The target is UPF0102 protein HYZ80_00390 from a Candidatus Parcubacteria bacterium.

Target sequence: MPQTQKQFIGRHGEEAAAAFLRRLGYRIIETNWRPRRGRGELDLIASHRGALVFVEVKTRHAAVTPFPAEANITPTKIRHLQQLAARYLLEHPVWQSGPAQIDVIAVEFTEGRAPVIRHWPRAVGAPR

Starting nanobody, numbered sequentially: QVQLQESGGGLVQAGGSLRLSCAASGSLFSFATVGWYRQAPGKLRELVAAIIGDDDTFYADSVKGRFTISRDNAKNTVYLQMNSLKAEDTAVYYCNAFFLLFSILPSYWGQGTQVTVSS

Co-folded model of the target and the binder:
Amino acid sequence: MPQTQKQFIGRHGEEAAAAFLRRLGYRIIETNWRPRRGRGELDLIASHRGALVFVEVKTRHAAVTPFPAEANITPTKIRHLQQLAARYLLEHPVWQSGPAQIDVIAVEFTEGRAPVIRHWPRAVGAPR
Amino acid sequence: QVQLQESGGGLVQAGGSLRLSCAASGSLFSFATVGWYRQAPGKLRELVAAIIGDDDTFYADSVKGRFTISRDNAKNTVYLQMNSLKAEDTAVYYCNAFFLLFSILPSYWGQGTQVTVSS
Repeated sequence: MPQTQKQFIGRHGEEAAAAFLRRLGYRIIETNWRPRRGRGELDLIASHRGALVFVEVKTRHAAVTPFPAEANITPTKIRHLQQLAARYLLEHPVWQSGPAQIDVIAVEFTEGRAPVIRHWPRAVGAPR
Repeated sequence: QVQLQESGGGLVQAGGSLRLSCAASGSLFSFATVGWYRQAPGKLRELVAAIIGDDDTFYADSVKGRFTISRDNAKNTVYLQMNSLKAEDTAVYYCNAFFLLFSILPSYWGQGTQVTVSS
């Protein structure tokens, strides 16, 4: 898949995920947040029922798919997401007084159709 | 309930050093994210340094190379070593700790310790 097509699909995936969350009553606080020292990026940050929600967005196009969008997040990526979430809370301590969670949203694009969206609340650090 | 106690503040000459301590009551402190903040008169509280887990550290640009954060889990204590102190470092320093484990434990703040750097 060409680099430009991957960038386009990823950006649209994040936009679709944000629109999905807004329809469910989430308030989008940040998109593509980076800490002041450049180490990674949080795709979306939202609030819902007083909780701060960090969202990892995974996208794919159905016609160009070596891997499903819901593929497991690696342990390394989980650690990075947790570190980025902690970094955000350090920079915005007002959010430390309430609950926080890390979600995954998978977005699958199919030509001529609305994207298929799956949402796993608390996908990172979920209890058994 | 976790309580945080800062200590080690005081009056020091410019170019001098201080070590601040943030000691916790409670057994889970080794898993906490700990941040040092400071607030000078008439300024907003700012994040100075933080330690996430065992090895992920952050420093504000204004203190990088001069301040070092570390933790001693056996003593439930996080330290801020402040070297080459400047007048601009004069502030009340606060310790903050929280857990990113589904927010079962709220964040905790110490009472603050004054650091005054004389020129």

All structures and outcomes here are computed predictions, and none has been checked by experiment.

## Variant 1: L101G and I104G

With L101G and I104G in CDR3, the modelled interface is essentially unchanged. Neither original side chain has a stable hold on the target, which may explain why both can go. Binder L100 gains contact with target Q82, while binder S107 loses its hydrogen bond to target Q96. The starting design remains the incumbent.

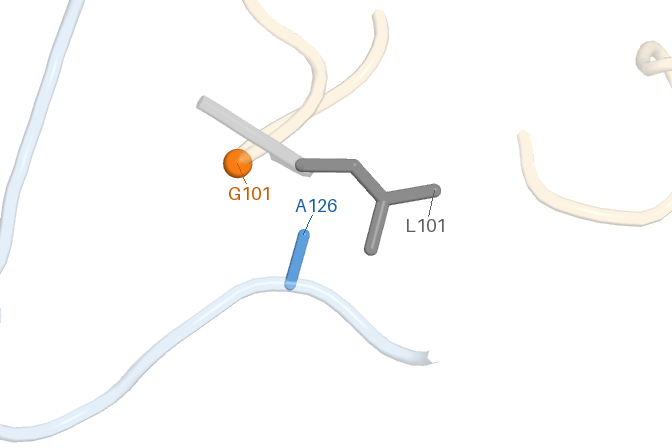
L101G near target A126, with the old side chain gray, the new one orange and target residues blue. The close-ups each come from a single predicted structure, whose polar contacts are dashed; only those that persist from model to model count as bonds in the text.

## Variant 2: Y59I and F98L

Pairing Y59I in CDR2 with F98L in CDR3 makes the modelled interface deteriorate, so both are dropped. Binder F98 lies against target A86, L89, L90 and Q96, whereas leucine misses A86 and L89. The aromatic ring probably covers this largely hydrophobic helical surface better. A new backbone hydrogen bond from binder I59 to target R37 evidently does not compensate.

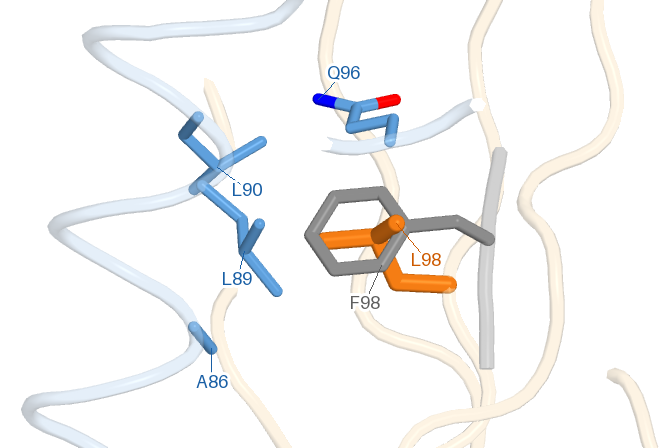
F98L beside target A86, L89, L90 and Q96.

## Variant 3: G35R and S103D

The modelled interface deteriorates sharply under G35R in CDR1 and S103D in CDR3, and the incumbent stays. Originally, binder G35 grazes target L90, and binder S103 grazes target P99 and A100. Placing charges beside these nonpolar residues could be costly, but the variant has no reliable pose from which to judge.

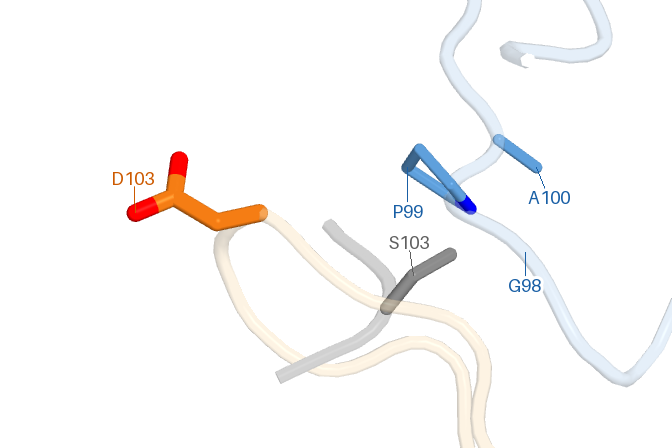
S103D, overlaid on the earlier design's pose, near target G98, P99 and A100.

## Variant 4: Y59E and F102W

Y59E and F102W together improve the modelled interface, and this variant becomes the incumbent. Binder E59 forms a backbone hydrogen bond to target R37, which tyrosine only brushed. Isoleucine made that bond too, so it does not require an acid.

Binder W102 only skims target A126, where phenylalanine rested on A126 and P127. However, binder L100 now reaches target Q82, binder L101 meets target A126, and binder D56 hydrogen-bonds to target Q83. The benefit may lie in these surrounding adjustments, and neither change can be credited alone.

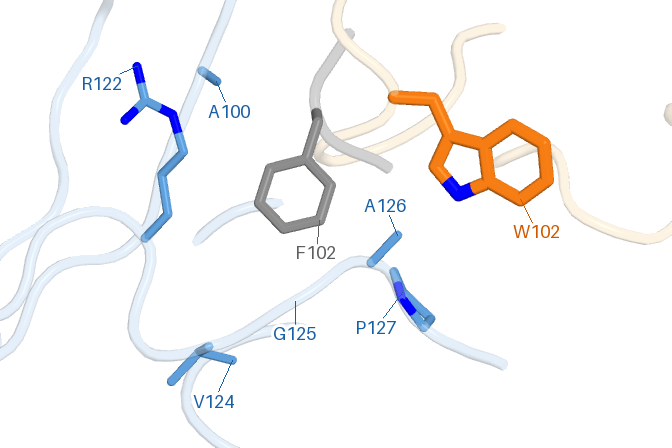
F102W near target V124, G125, A126 and P127.

## Variant 5: F58I and N96S

When F58I in CDR2 accompanies N96S in CDR3, the modelled interface deteriorates badly. Binder position 58 trades contact with target R37 for R87, giving up a flat ring suited to lying against arginine. Serine, shorter than binder N96, loses the hydrogen bond to target Q96. Other binder residues form new bonds to that glutamine, apparently to little avail, and both changes are discarded.

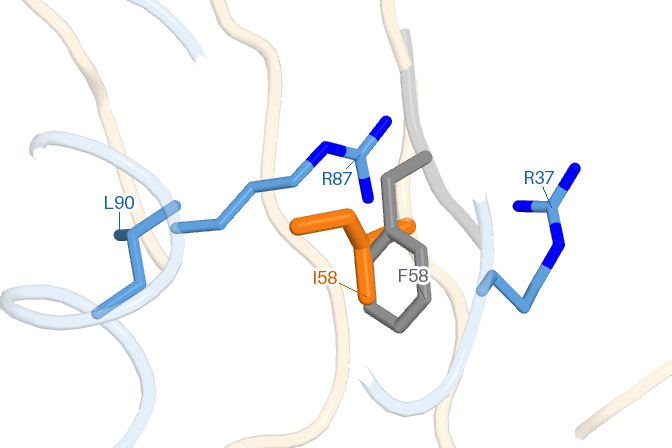
F58I among target R37, R87 and L90.

## Variant 6: I52L and T57I

The CDR2 changes I52L and T57I cause the modelled interface to deteriorate steeply, and neither is kept. Binder I52 rests on target A86 and L90, but leucine shifts toward Q83 and leaves L90. Since the two side chains are equally large, branching may be what matters. Binder T57 only grazes target R87, and isoleucine there finds no lasting partner.

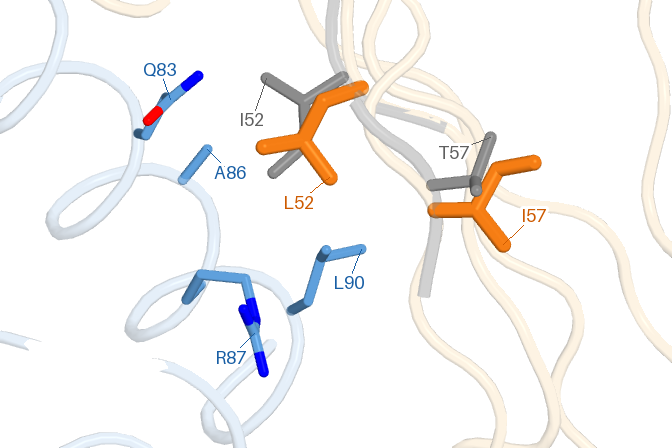
I52L and T57I beside target Q83, A86, R87 and L90.

## Variant 7: D56N and F98L

Combining D56N in CDR2 with F98L, the modelled interface deteriorates severely. Binder N56 lacks the aspartate's salt bridge to target R87 and retains only faint contact with Q83. Binder L98 again misses target A86 and L89, while binder L100 loses target Q82 and A85. The repeated loss casts suspicion on F98L without isolating it. The incumbent holds.

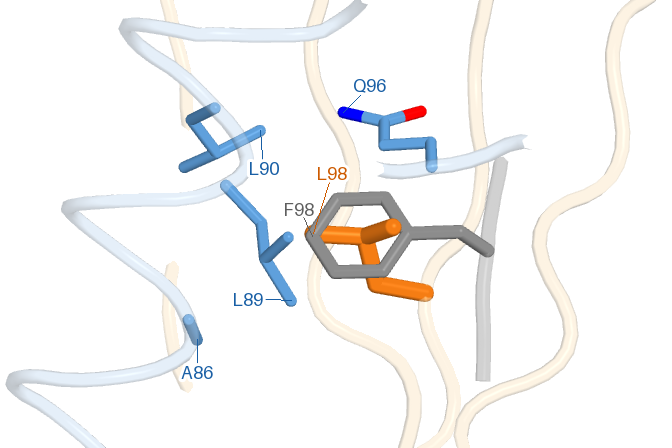
F98L against target A86, L89, L90 and Q96.

## Variant 8: F98W and L100M

F98W and L100M, both in CDR3, make the modelled interface deteriorate drastically and are set aside. In the incumbent, binder F98 covers the target helix around L89, and binder L100 touches target Q82, A85 and P127. A larger ring or a longer, more flexible chain may fit poorly, though the predicted pose is too uncertain to show how.

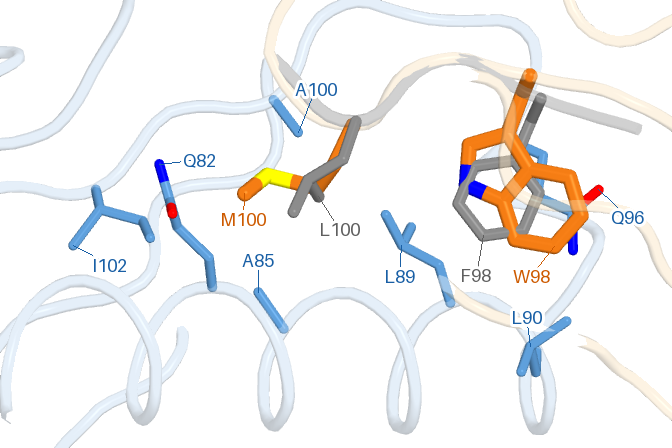
F98W and L100M near target Q82, A85, L89, L90 and Q96.

## Variant 9: N96K and L101T

After N96K and L101T, the modelled interface deteriorates greatly, leaving the incumbent in place. Binder K96 still hydrogen-bonds to target Q96, so that bond alone is no guarantee. Binder T101 gives up leucine's contact with target A126 and merely brushes A100, and binder D56 loses target Q83. Glycine at 101 was tolerated earlier, but leucine then had no steady contact to lose.

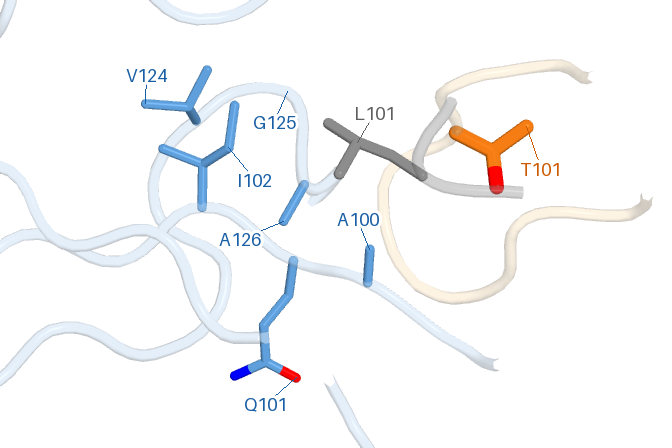
L101T near target A100, Q101, I102, G125 and A126.

## Variant 10: I52V and N96T

The modelled interface deteriorates heavily with I52V and N96T, and neither carries forward. Valine shortens the binder side chain that meets target A86 and L90, while threonine removes the amide that bonds to target Q96. Either could matter, but no dependable pose emerges to settle the cause.

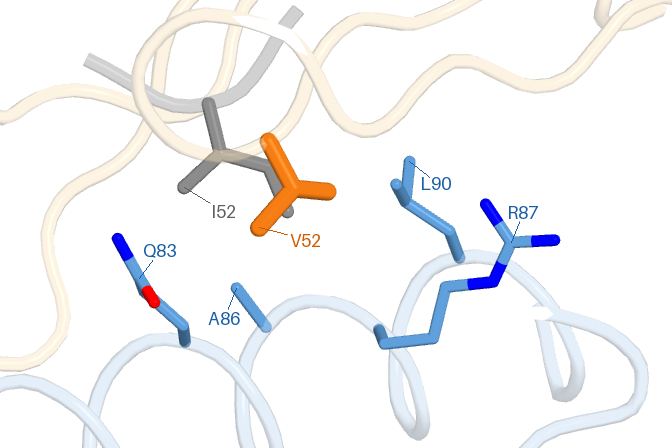
I52V beside target Q83, A86, R87 and L90.

## Variant 11: D56N and I104G

With D56N and I104G, the modelled interface improves, giving a new incumbent. Binder N56 forfeits the salt bridge to target R87 but this time stays against Q83 and keeps the hydrogen bond, which a neutral amide can readily supply. Binder position 104 has no stable target contact before or after.

These contacts do not explain the gain, although glycine might let CDR3 settle differently. Both changes appeared earlier with other partners and brought no improvement, so context seems to matter.

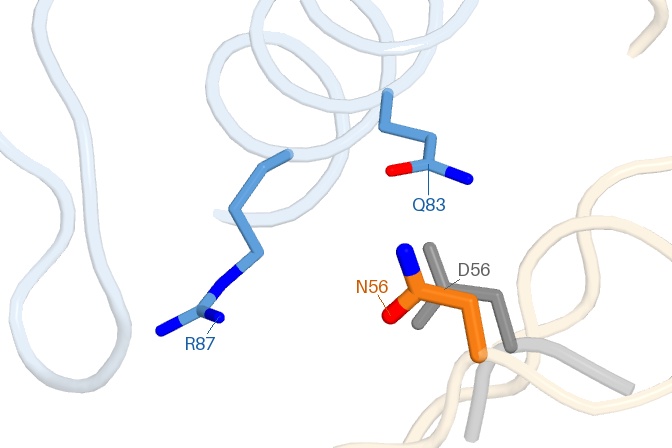
D56N beside target Q83 and R87.

## Variant 12: F58Y and S107A

F58Y and S107A leave the modelled interface about level, and the incumbent is retained. Tyrosine preserves binder F58's contacts, now with both target R37 and R87, consistent with a preference for an aromatic ring. Binder A107 stays against target Q96 and hydrogen-bonds to target S97 through backbone, suggesting that the serine hydroxyl is dispensable.

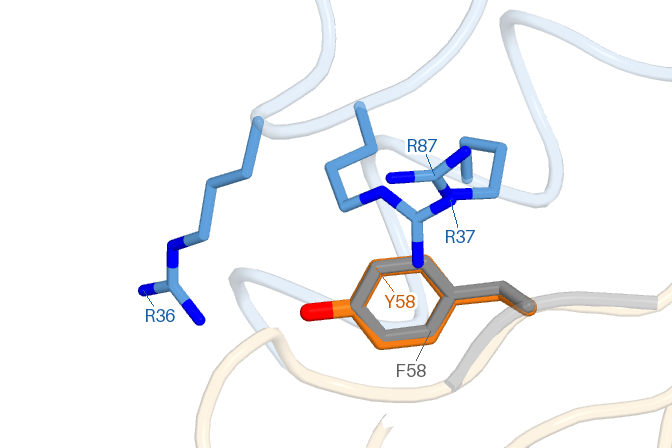
F58Y near target R36, R37 and R87.

## Variant 13: L101M and S107E

Under L101M and S107E, the modelled interface deteriorates sharply, so both are dropped. The incumbent's L101 nestles against target A100, Q101, I102, G125 and A126, whereas methionine only skims A126. Binder E107 touches target Q96 and S97 but lacks the hydrogen bond to S97. Branched leucine and a small residue at 107 probably fit these sites more closely.

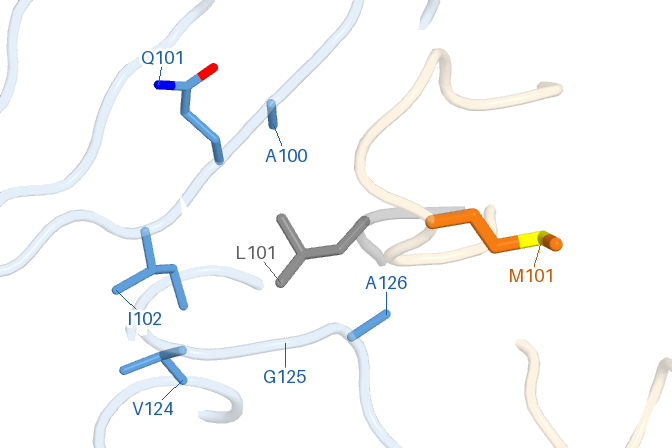
L101M near target A100, Q101, I102, G125 and A126.

## Variant 14: I52L and N56D

I52L with the reversion N56D makes the modelled interface deteriorate badly, and the incumbent stands. Binder I52 spans target Q83, A86, R87 and L90, but leucine keeps only Q83. Binder D56 loses its hydrogen bond to Q83 without restoring the R87 salt bridge. As in variant 6, leucine leaves target L90, again suggesting that isoleucine's shape matters.

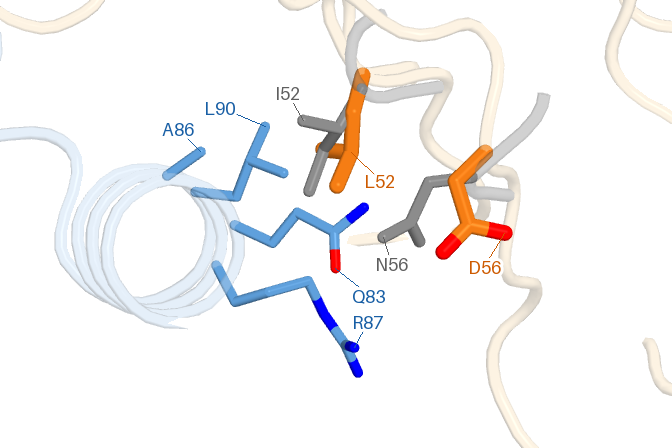
I52L and N56D beside target Q83, A86, R87 and L90.

## Variant 15: F58L and L100N

With F58L and L100N, the modelled interface deteriorates, and neither is adopted. Binder L58 keeps target R87 but loses R37, as isoleucine did. Binder N100 has none of leucine's steady contacts with target Q82, A85, A86 and P127, plausibly because a polar amide suits this mostly nonpolar patch poorly.

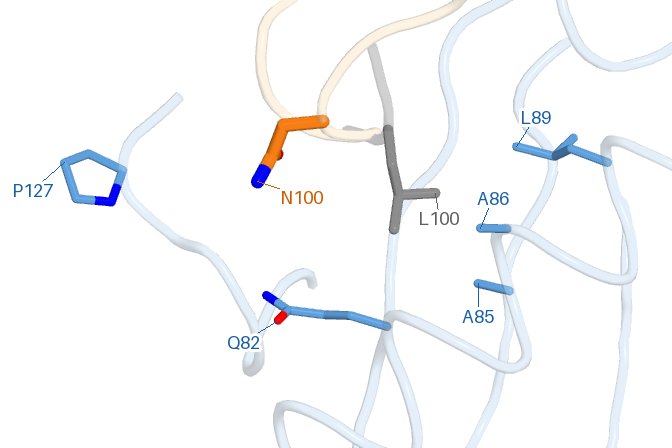
L100N near target Q82, A85, A86 and P127.

## What the target wants

The best design is variant 11, carrying D56N, Y59E, F102W and I104G. Its modelled interface is confidently predicted and greatly improved over the start.

Final sequence: QVQLQESGGGLVQAGGSLRLSCAASGSLFSFATVGWYRQAPGKLRELVAAIIGDDNTFEADSVKGRFTISRDNAKNTVYLQMNSLKAEDTAVYYCNAFFLLWSGLPSYWGQGTQVTVSS

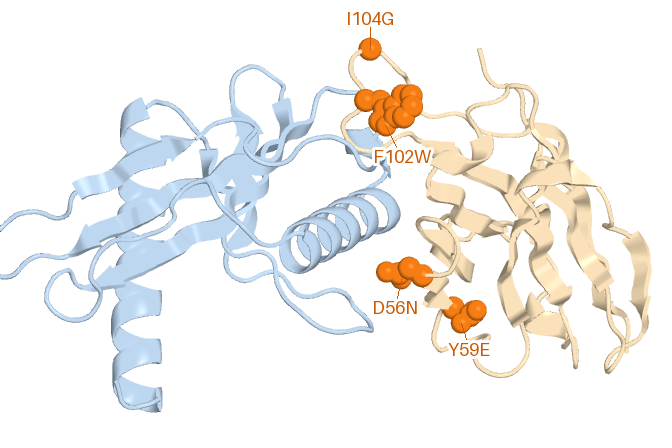
The final complex, with the target pale blue, the binder pale orange and side chains that differ from the start as orange spheres.

The predictions favor a hydrophobic enclosure for target L90, built from binder T33, L47, A50, I52 and F98, with binder Y37 hydrogen-bonding to its backbone. They also favor leucines at binder 100 and 101, extending coverage to target A85 and the region around A100 and A126.

Around that core, the preferred binder has an aromatic ring at 58 against target R37 and R87, with D61 forming a salt bridge to target R37. Its asparagines at 56 and 96 hydrogen-bond to target Q83 and Q96, respectively, and position 107 stays small.

Because changes came in pairs, individual preferences remain inferences. Still, the predictions argue against replacing binder I52, N96 or F98, putting an aliphatic residue at 58, or adding charges at 35 and 103 together. Methionine or polar residues in place of the engaged leucines at 100 and 101 are likewise disfavored.